The target was a BrnT family toxin from Bacillaceae.

Target sequence: MFDWDRGNIEHIFQHDISPQEAEEAFYDPDRSIHHAHSGNRKIIGMTEDGRLLAIIYTKREKKIRPITGWDATETERKSYNRKRRQ

Starting antibody Fv, with VH and VL each numbered sequentially: VH: EVQLVESGGGLVKPGGSLRLSCAASGFTISQARMNWVRQAPGKGLEWVGRIRREIFSYPTDYAAPVKGRFTISRDDSKNTLYLQMNSLKSEDTAVYYCTTLLKDKDGTGLVSYWGQGTLVTVSS VL: QSVLTQPPSVSGAPGQRVTISCTGSSSNIGASNNVYWYQQLPGTAPKLIIYGNNQRPSGVPDRFSASKSGPSASLAITGLQAEDEADYYCQSGTNLLTNTYVFGTGTKVTVL

Co-folded model of the target and the binder:
């Protein structure tokens, strides 16, 4: 399912996000998916502890490869909440 | 209605073992990360540990004071969470709660659910 | 062993504002973007009132609010009511590698 190696594990930790948190955001049934730069994708998803994350990822050999992320901005949270209401 | 009910507490001597159960109803624990939290009489809350869902292959994490002595497990088919406590010490005396966070109706937020707790007393 | 320090007690008259501090370190509150607050009424199990630093669960009145800055977090209760008399605990992760959590020492709120 997920493509983790030392490189992206260390990178996601530098952004104060654990691999576990990143994975949980992808399994949020209310997540939203967006286009990102250079053909990458972005999700906005909530961890099981209630942390709302933006995660940049690509697909590599049919696996999800998380690259980087951040806590959702105010705009991203509004987008997340608006999608649920519709 | 979501409900969590702990059982299996009691009096045990130091060095002994005890197994707690947490029966869930009103939701399917297969969809949830489950936690144990304890509270010594007259004291504050202490996080004990957690177990994640099957999709992650049931990872567990424990607080330092219990690591190596306590084991969290779950049986999703019985909708039940367990805490196996070995090598018990007097400082393990507490009310033990199972607890979880679930999505609210809107799916944009979380609500907590807790059991009533079960008392474990470790005394000579 | 990590500890989140809270004042043992605070008090206020009905209608007033009280605040509860929760002080940790750069490795817990400072690194974590998820601080939780729990209310425990006498003789009952705790109830989550804040998650994600400042988000209220459904059913929690908006007179409860929270924020964090650096190694510290704060819960505010405005319009203090008799039913707010309870123990309050903050909670945060200890570090990202262990995925472990710690509660604060707890604060008793007394309504005068």
């Amino acid at each position: 399912m997920f493509d983790w190696d030392r490189g992206n594990i260390e990178h996601i930790f530098q952004h104060d996000i654990s691999p576990q948190e990143a994975e949980e955001a992808f399994y949020d049934p209310d997540r939203s998916i967006h286009h990102a730069h250079s053909g990458n994708r972005k999700i906005i998803g909530m961890t099981e502890d209630g942390r709302l994350l933006a995660i940049i990822y690509t697909k590599r050999e049919k696996k999800i490869r998380p690259i980087t992320g951040w806590d959702a901005t105010e705009t991203e949270r509004k987008s997340y909440n608006r999608k649920r209401r519709q | 209605e979501v409900q969590l009910v702990e059982s299996g507490g009691g009096l045990v001597k130091p060095g002994g073992s005890l197994r707690l159960s947490c029966a869930a109803s009103g939701f399917t624990i297969s969809q949830a990360r489950m936690n144990w939290v304890r509270q010594a009489p007259g004291k504050g809350l202490e996080w004990v540990g957690r177990i994640r869902r099957e999709i992650f292959s049931y990872p567990t994490d424990y607080a330092a004071p219990v690591k190596g002595r306590f084991t969290i497990s779950r049986d999703d088919s019985k909708n039940t969470l367990y805490l196996q406590m070995n090598s018990l010490k007097s400082e393990d005396t507490a009310v033990y709660y199972c607890t979880t966070l679930l999505k609210d109706k809107d799916g944009t937020g979380l609500v907590s659910y807790w059991g009533q707790g079960t008392l474990v007393t470790v005394s000579s | 062993q990590s500890v989140l320090t809270q004042p043992p007690s605070v008090s206020g008259a009905p209608g007033q504002r009280v605040t509860i501090s929760c002080t940790g370190s750069s490795s817990n509150i400072g690194a974590s973007n998820n601080v939780y607050w729990y209310q425990q009424l006498p003789g009952t199990a705790p109830k989550l009132i804040i998650y994600g630093n400042n988000q209220r669960p459904s059913g929690v009145p908006d007179r409860f609010s929270a924020s964090k800055s650096g190694p510290s977090a704060s819960l505010a209760i405005t319009g203090l009511q008799a039913e707010d008399e309870a123990d309050y605990y903050c909670q945060s992760g200890t570090n990202l590698l262990t995925n472990t959590y710690v509660f604060g020492t707890g604060t008793k709120v007394t309504v005068l």

Every structure and binding effect described here was predicted by computation, and none was measured.

In the first step, the variant with VH p.Arg33Gln, VH p.Leu110Met and VL p.Asn34Arg was predicted to bind better than the start, and became the running best. In CDR-H1, Gln33 gave up the arginine's salt bridges to target Glu24 and Asp49, but hydrogen-bonded to Asp49 and still lay against Glu48. In CDR-H3, Met110 kept the leucine's contact with target Met46 and Gly50 while leaving Asp49. A flexible, nonpolar side chain plausibly suited that patch, but lost salt bridges and a VL Arg34 close to the like-charged target Arg51 made the gain hard to explain.

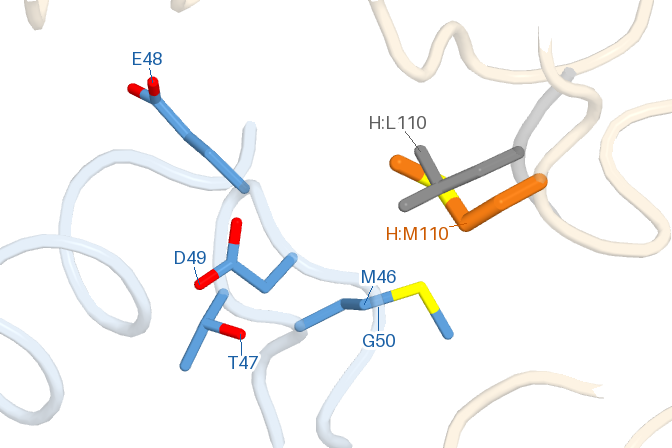
VH p.Leu110Met beside target Met46 to Gly50, with the old side chain in gray, the new one in orange and target residues in blue. The close-ups each come from a single predicted structure, whose polar contacts are dashed; the text goes by what most predictions agree on, which may be fewer bonds.

Step two put VH p.Thr108Ser, VL p.Ala31Gly and VL p.Leu96Ile in the binder: by prediction, a poorer binder than the running best. Ile96 in CDR-L3 retained the leucine's contacts with target Phe13, Asp16 and Ile17 and added Ser18, while VH Ser108 settled against target Asn81. VL Gly31 lost a faint contact with target Asp16. Elsewhere, VH Phe56 left target Gln20 and VL Tyr51 left Gly50, so small packing losses may have added up.

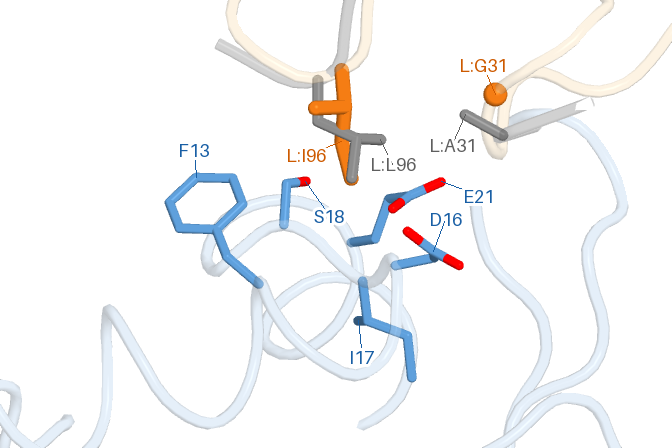
VL p.Leu96Ile and p.Ala31Gly near target Phe13, Asp16, Ile17 and Ser18.

Following VH p.Asp106Thr, VH p.Thr108Asn and VL p.Asn33Gly, the target was expected to be bound less well than by the running best. VL Asn33 in CDR-L1 had rested on target Arg51 and Asp71 and hydrogen-bonded to the latter; glycine, lacking a side chain, kept none of this. VH Asn108 met target Asn81, but VH Thr106 lost the aspartate's marginal contact with Arg84. The CDR-L1 loss seemed the likeliest cost.

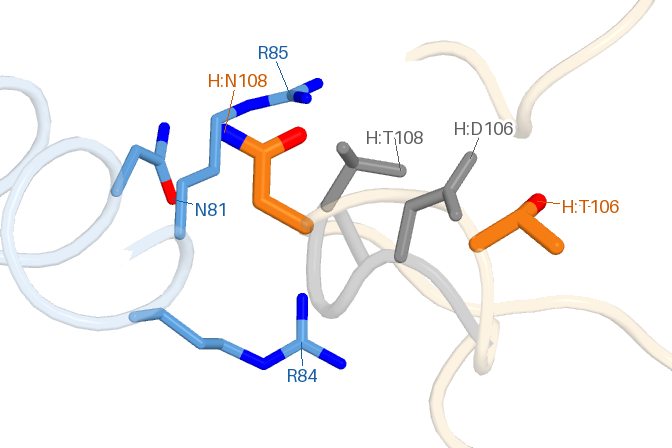
VH p.Thr108Asn and p.Asp106Thr near target Asn81, Arg84 and Arg85.

Step four combined VH p.Gln33Val, VH p.Phe56Ile and VL p.Leu96Glu; predicted affinity fell far below the running best. The Phe56 ring in CDR-H2 had spread across target Gln20, Glu23, Glu24 and Tyr27, along one helix, whereas isoleucine reached only Tyr27. VH Val33 could not hydrogen-bond to target Asp49. VL Glu96 lost its hold altogether, perhaps because a carboxylate suited neither the nonpolar target Phe13 and Ile17 nor the acidic Asp16. The pose also shifted.

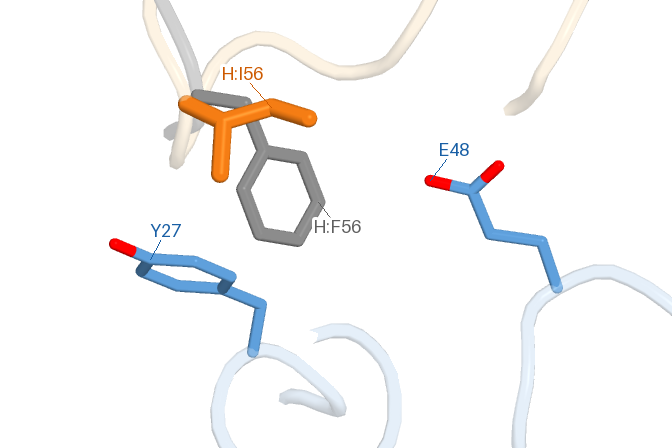
VH p.Phe56Ile with target Tyr27 and Glu48, the old binder superposed on the new pose.

The variant with VH p.Phe56Leu, VH p.Thr108Gly and VL p.Tyr36Arg was also predicted to bind far worse. VH Leu56, like isoleucine, held only target Tyr27, suggesting that hydrophobicity alone could not replace a broad ring. VL Arg36 traded the tyrosine's hydrogen bond to the target Asp49 backbone for a salt bridge with that residue, and VH Gly108 merely grazed the target. The pose moved, and VL Gln55 lost target Arg77.

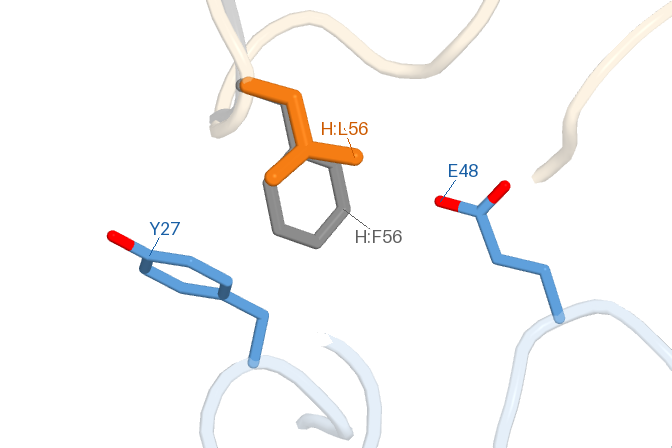
VH p.Phe56Leu with target Tyr27 and Glu48, the old binder overlaid on the new pose.

Step six put VH p.Gln33Asn, VH p.Phe56Arg and VL p.Ala31Arg in the binder: a far poorer predicted binder than the running best. VH Arg56 kept target Tyr27 and paired with Glu48, but abandoned the rest of the helix. The shorter VH Asn33 hydrogen-bonded to target Glu48 instead of Asp49, and VL Arg31 reached Phe13. The pose again shifted, and charge pairing apparently did not make up for the lost packing.

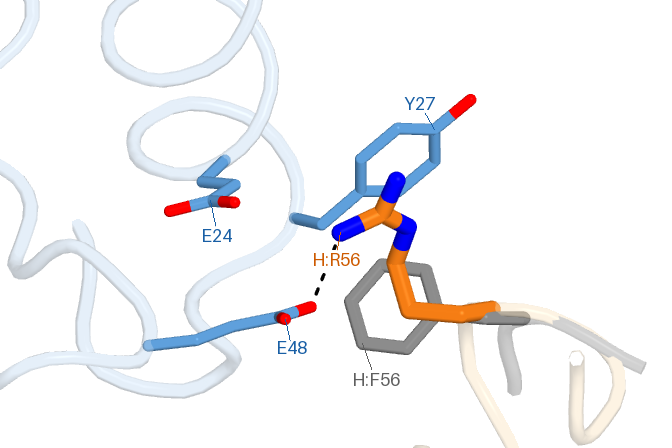
VH p.Phe56Arg with target Glu24, Tyr27 and Glu48, the old binder superposed on the new pose.

Following VH p.Phe56His, VH p.Lys103Asn and VH p.Met110Tyr, the target was expected to be bound far more weakly. No reliable pose emerged, so only the old contacts could be read. Besides replacing VH Phe56 with a smaller, polar ring, the step removed VH Lys103, which had formed salt bridges with target Asp28 and Asp30 and a hydrogen bond to Tyr80. It also put a bulky ring where VH Met110 had met target Met46 and Gly50. Any of these could have been responsible.

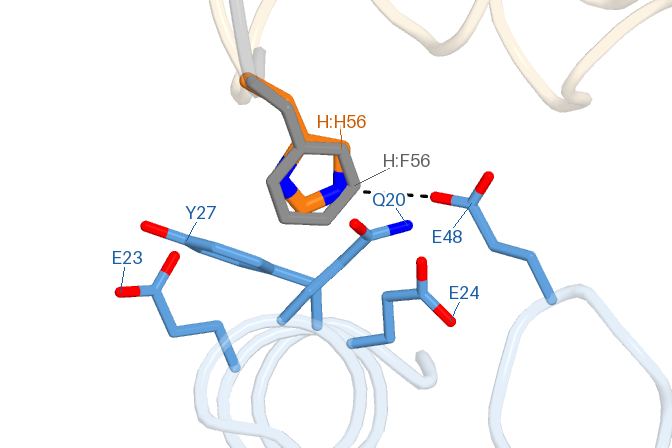
VH p.Phe56His with target Gln20, Glu23, Glu24, Tyr27 and Glu48.

Step eight combined VH p.Gln33Lys, VH p.Leu101His and VL p.Asn33Asp; predicted affinity roughly matched the running best, which stayed in place. VH Lys33 restored the salt bridges to target Glu24 and Asp49, and VH His101 added a hydrogen bond to the leucine's contact with Asp49. VL Asp33 paired with target Arg77 but sat close to the like-charged Asp71, and VL Gln55 lost its hydrogen bond to Arg77. Gains and losses may have cancelled.

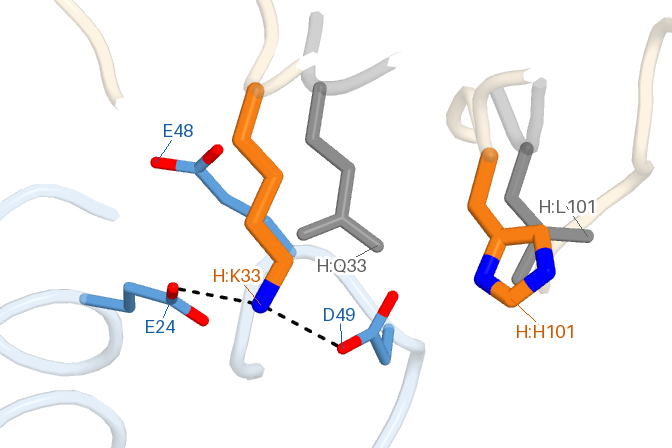
VH p.Gln33Lys and p.Leu101His with target Glu24, Glu48 and Asp49.

The variant with VH p.Leu101Met, VH p.Gly107Ser and VL p.Tyr101Arg was predicted to bind worse than the running best. VH Met101 still lay against target Asp49, VH Ser107 kept a backbone hydrogen bond to Arg84, and VL Arg101 turned a hydrogen bond with Asp49 into a salt bridge. These contacts did not explain the decline. It may have arisen nearby, where VL Leu96 and Leu97 lost target Ile17 and Phe13, respectively.

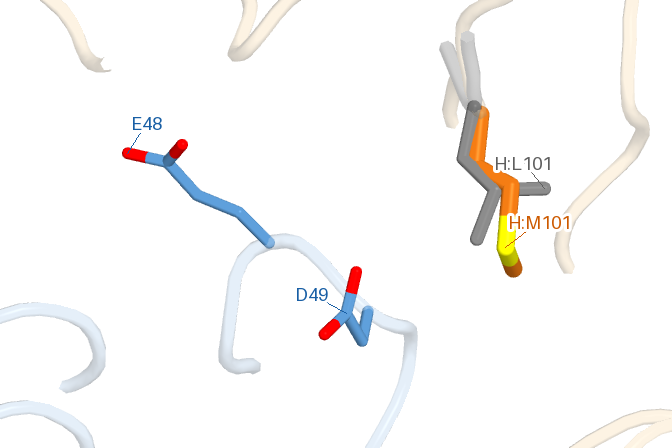
VH p.Leu101Met beside target Glu48 and Asp49.

Step ten put VH p.Arg52Ser, VH p.Met110Asn and VL p.Tyr36Asn in the binder: by prediction, a far poorer binder. VH Arg52 in CDR-H2 had lain along target Gln20 and paired with Glu24; serine offered only a hydrogen bond to Glu48. The polar VH Asn110 scarcely reached target Met46 and Gly50, and VL Asn36 lost the bond to the Asp49 backbone. All three new side chains were shorter, and probably could not span the same gaps.

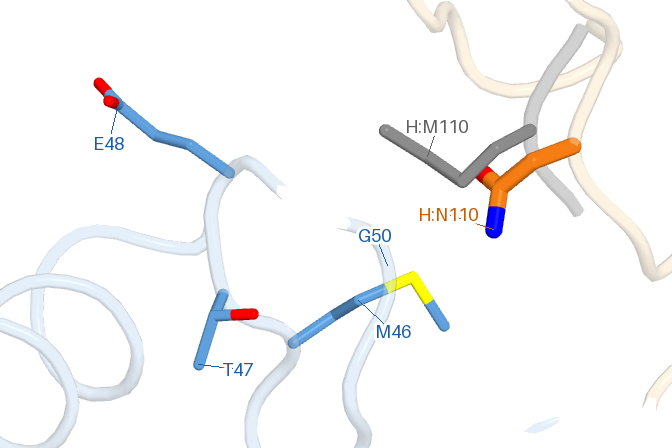
VH p.Met110Asn beside target Met46, Thr47, Glu48 and Gly50.

Following VH p.Gln33Lys, VL p.Arg34Ser and VL p.Tyr101Arg, the target was expected to be bound better, and this variant became the running best. VH Lys33 formed salt bridges with target Glu24 and Asp49, VL Arg101 replaced the tyrosine's hydrogen bond to Asp49 with a salt bridge, and VL Ser34 removed the positive charge beside target Arg51. Charges thus seemed better matched. Since VH Lys33 and VL Arg101 had each appeared before without an overall gain, the benefit could be assigned only to the combination.

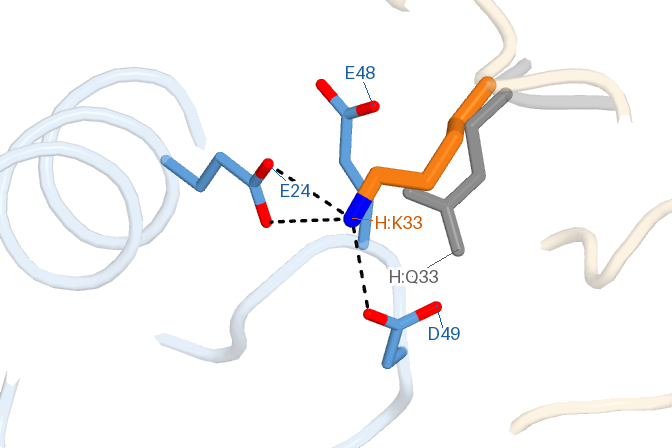
VH p.Gln33Lys with target Glu24, Glu48 and Asp49.

Step twelve combined VH p.Arg52Gln, VL p.Asn33Tyr and VL p.Tyr51Arg; predicted affinity dropped far below the new running best. The complex could not be placed with confidence. Glutamine lacked the charge with which VH Arg52 had engaged target Glu24, and the framework residue VL Tyr51 had covered target Gly50, next to Arg51, where another arginine might be repelled. VL Asn33 had only brushed target Arg51, and the effect of a tyrosine there was unknown.

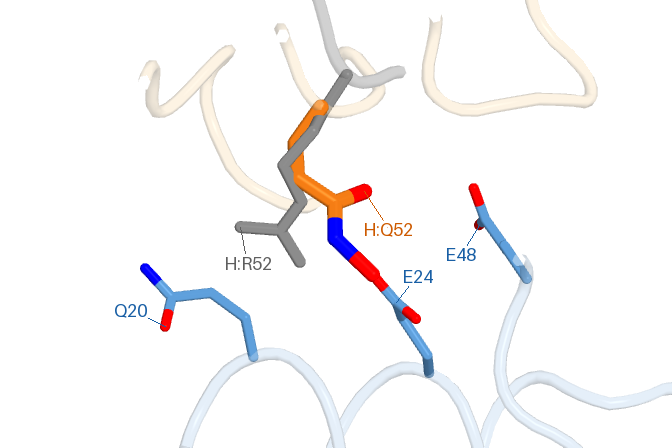
VH p.Arg52Gln with target Gln20, Glu24 and Glu48.

The variant with VH p.Lys33Arg, VH p.Leu101Asn and VL p.Tyr51Leu was predicted to bind far worse. VH Arg33 preserved the lysine's salt bridges, which pointed toward the other changes. VH Asn101 made only glancing contact with target Glu48 and Asp49, VL Leu51 no longer covered Gly50, and VL Tyr36 lost its bond to the Asp49 backbone. Packing around this target loop appeared to matter even with the charges paired.

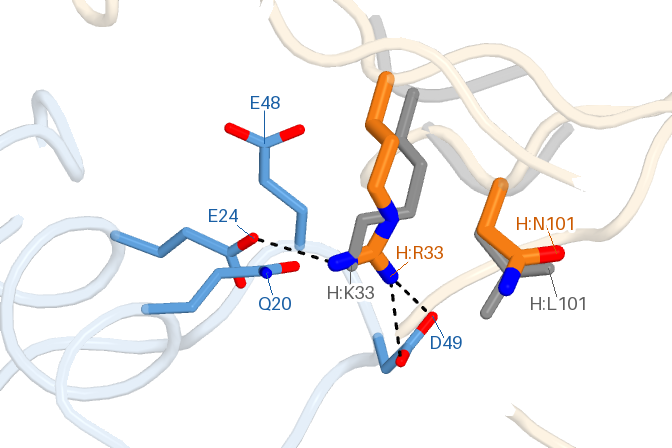
VH p.Lys33Arg and p.Leu101Asn with target Gln20, Glu24, Glu48 and Asp49.

Step fourteen put VH p.Ile55Leu, VH p.Gly107Asp and VH p.Thr108Ile in the binder: predicted to be on par with the running best, which was retained. Leu55 met target Tyr27 as isoleucine had. Asp107 made a backbone hydrogen bond to target Arg84 in place of the glycine's to Tyr80, and Ile108 kept Asn81 while exchanging Arg84 for Arg85. This part of CDR-H3 seemed able to meet the target's C-terminal helix in several ways.

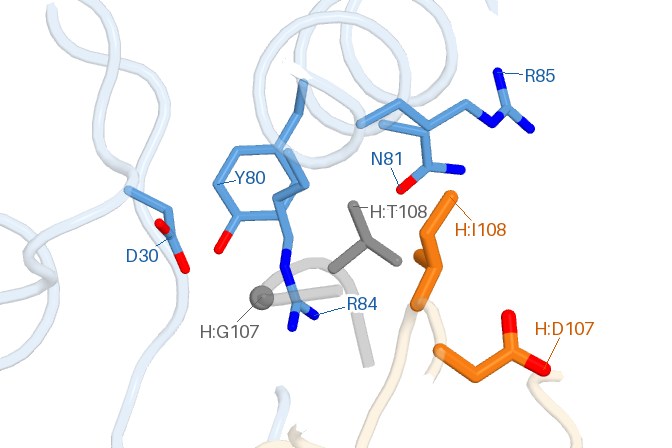
VH p.Thr108Ile and p.Gly107Asp with target Asp30, Tyr80, Asn81, Arg84 and Arg85.

Following VH p.Lys33Pro, VH p.Phe56Arg and VH p.Lys103Phe, the target was expected to be bound far less well. There was no trustworthy pose to inspect. The step removed the lysine that paired with target Glu24 and Asp49, the lysine that paired with Asp28 and Asp30, and the ring that covered Glu23, Glu24 and Tyr27. Proline may also have strained CDR-H1, and the effects could not be separated.

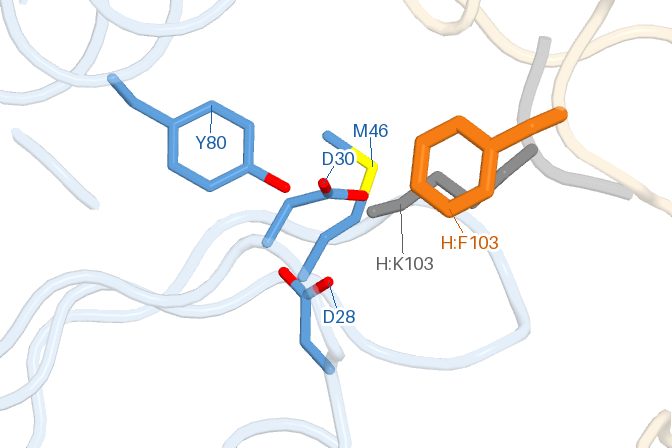
VH p.Lys103Phe with target Asp28, Asp30, Met46 and Tyr80, the variant superposed on the earlier design's pose.

Step sixteen combined VH p.Leu101Phe, VH p.Gly107Arg and VL p.Arg101Lys; predicted affinity was about that of the running best, and the changes were not kept. VH Phe101 preserved the packing against target Asp49, and VL Lys101 the salt bridge to it. VH Arg107 gave up the backbone hydrogen bond to target Tyr80 but paired with Asp30 and lay against Arg84, apparently an even exchange.

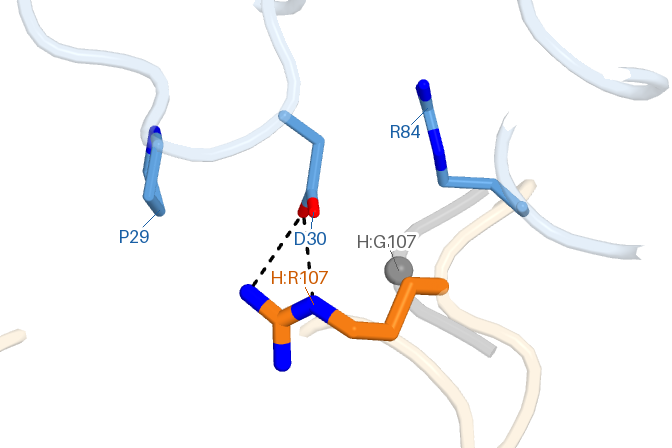
VH p.Gly107Arg with target Pro29, Asp30 and Arg84.

The best design overall came from step eleven. It differed from the start by VH p.Arg33Lys, VH p.Leu110Met, VL p.Asn34Ser and VL p.Tyr101Arg, and was predicted to bind better, with a confidently modelled interface.

Final sequence: VH: EVQLVESGGGLVKPGGSLRLSCAASGFTISQAKMNWVRQAPGKGLEWVGRIRREIFSYPTDYAAPVKGRFTISRDDSKNTLYLQMNSLKSEDTAVYYCTTLLKDKDGTGMVSYWGQGTLVTVSS VL: QSVLTQPPSVSGAPGQRVTISCTGSSSNIGASNSVYWYQQLPGTAPKLIIYGNNQRPSGVPDRFSASKSGPSASLAITGLQAEDEADYYCQSGTNLLTNTRVFGTGTKVTVL

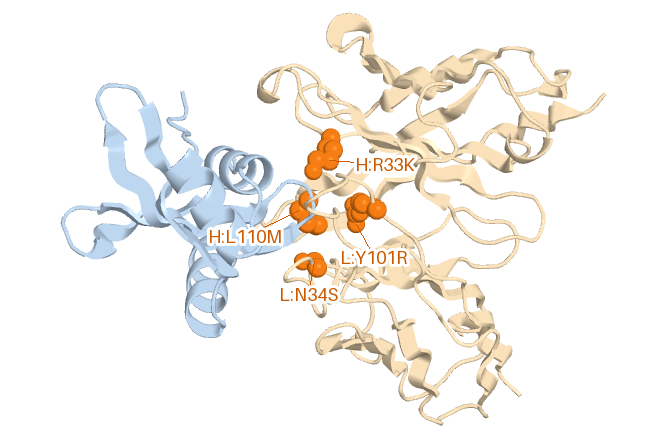
The final complex, with the target in pale blue, the binder in pale orange and side chains that differ from the start as orange spheres.

With every step altering several residues, the preferences remained inferences. The predictions favored positive side chains facing the target's acidic surface: VH Lys33 at Glu24 and Asp49, VH Arg52 at Glu24, VH Arg53 at Glu48, VH Lys103 at Asp28 and Asp30, and arginine or lysine at VL 101 for Asp49. They also favored close packing, with VH Phe56 across target Glu23, Glu24 and Tyr27, and VL Leu96 at Phe13. Around the target's Asp49 and Gly50 loop, they favored VH Met110, tyrosines at VL 36 and 51, and leucine or a ring at VH 101.

There appeared to be more freedom at VH 55, 107 and 108, though not every replacement there fared well. The predictions argued against replacing VH Phe56, Arg52 or Lys103, against shortening the side chains around that target loop, and, more tentatively, against a positive charge beside target Arg51 or a negative one at VL 96. A new salt bridge did not generally compensate for lost packing.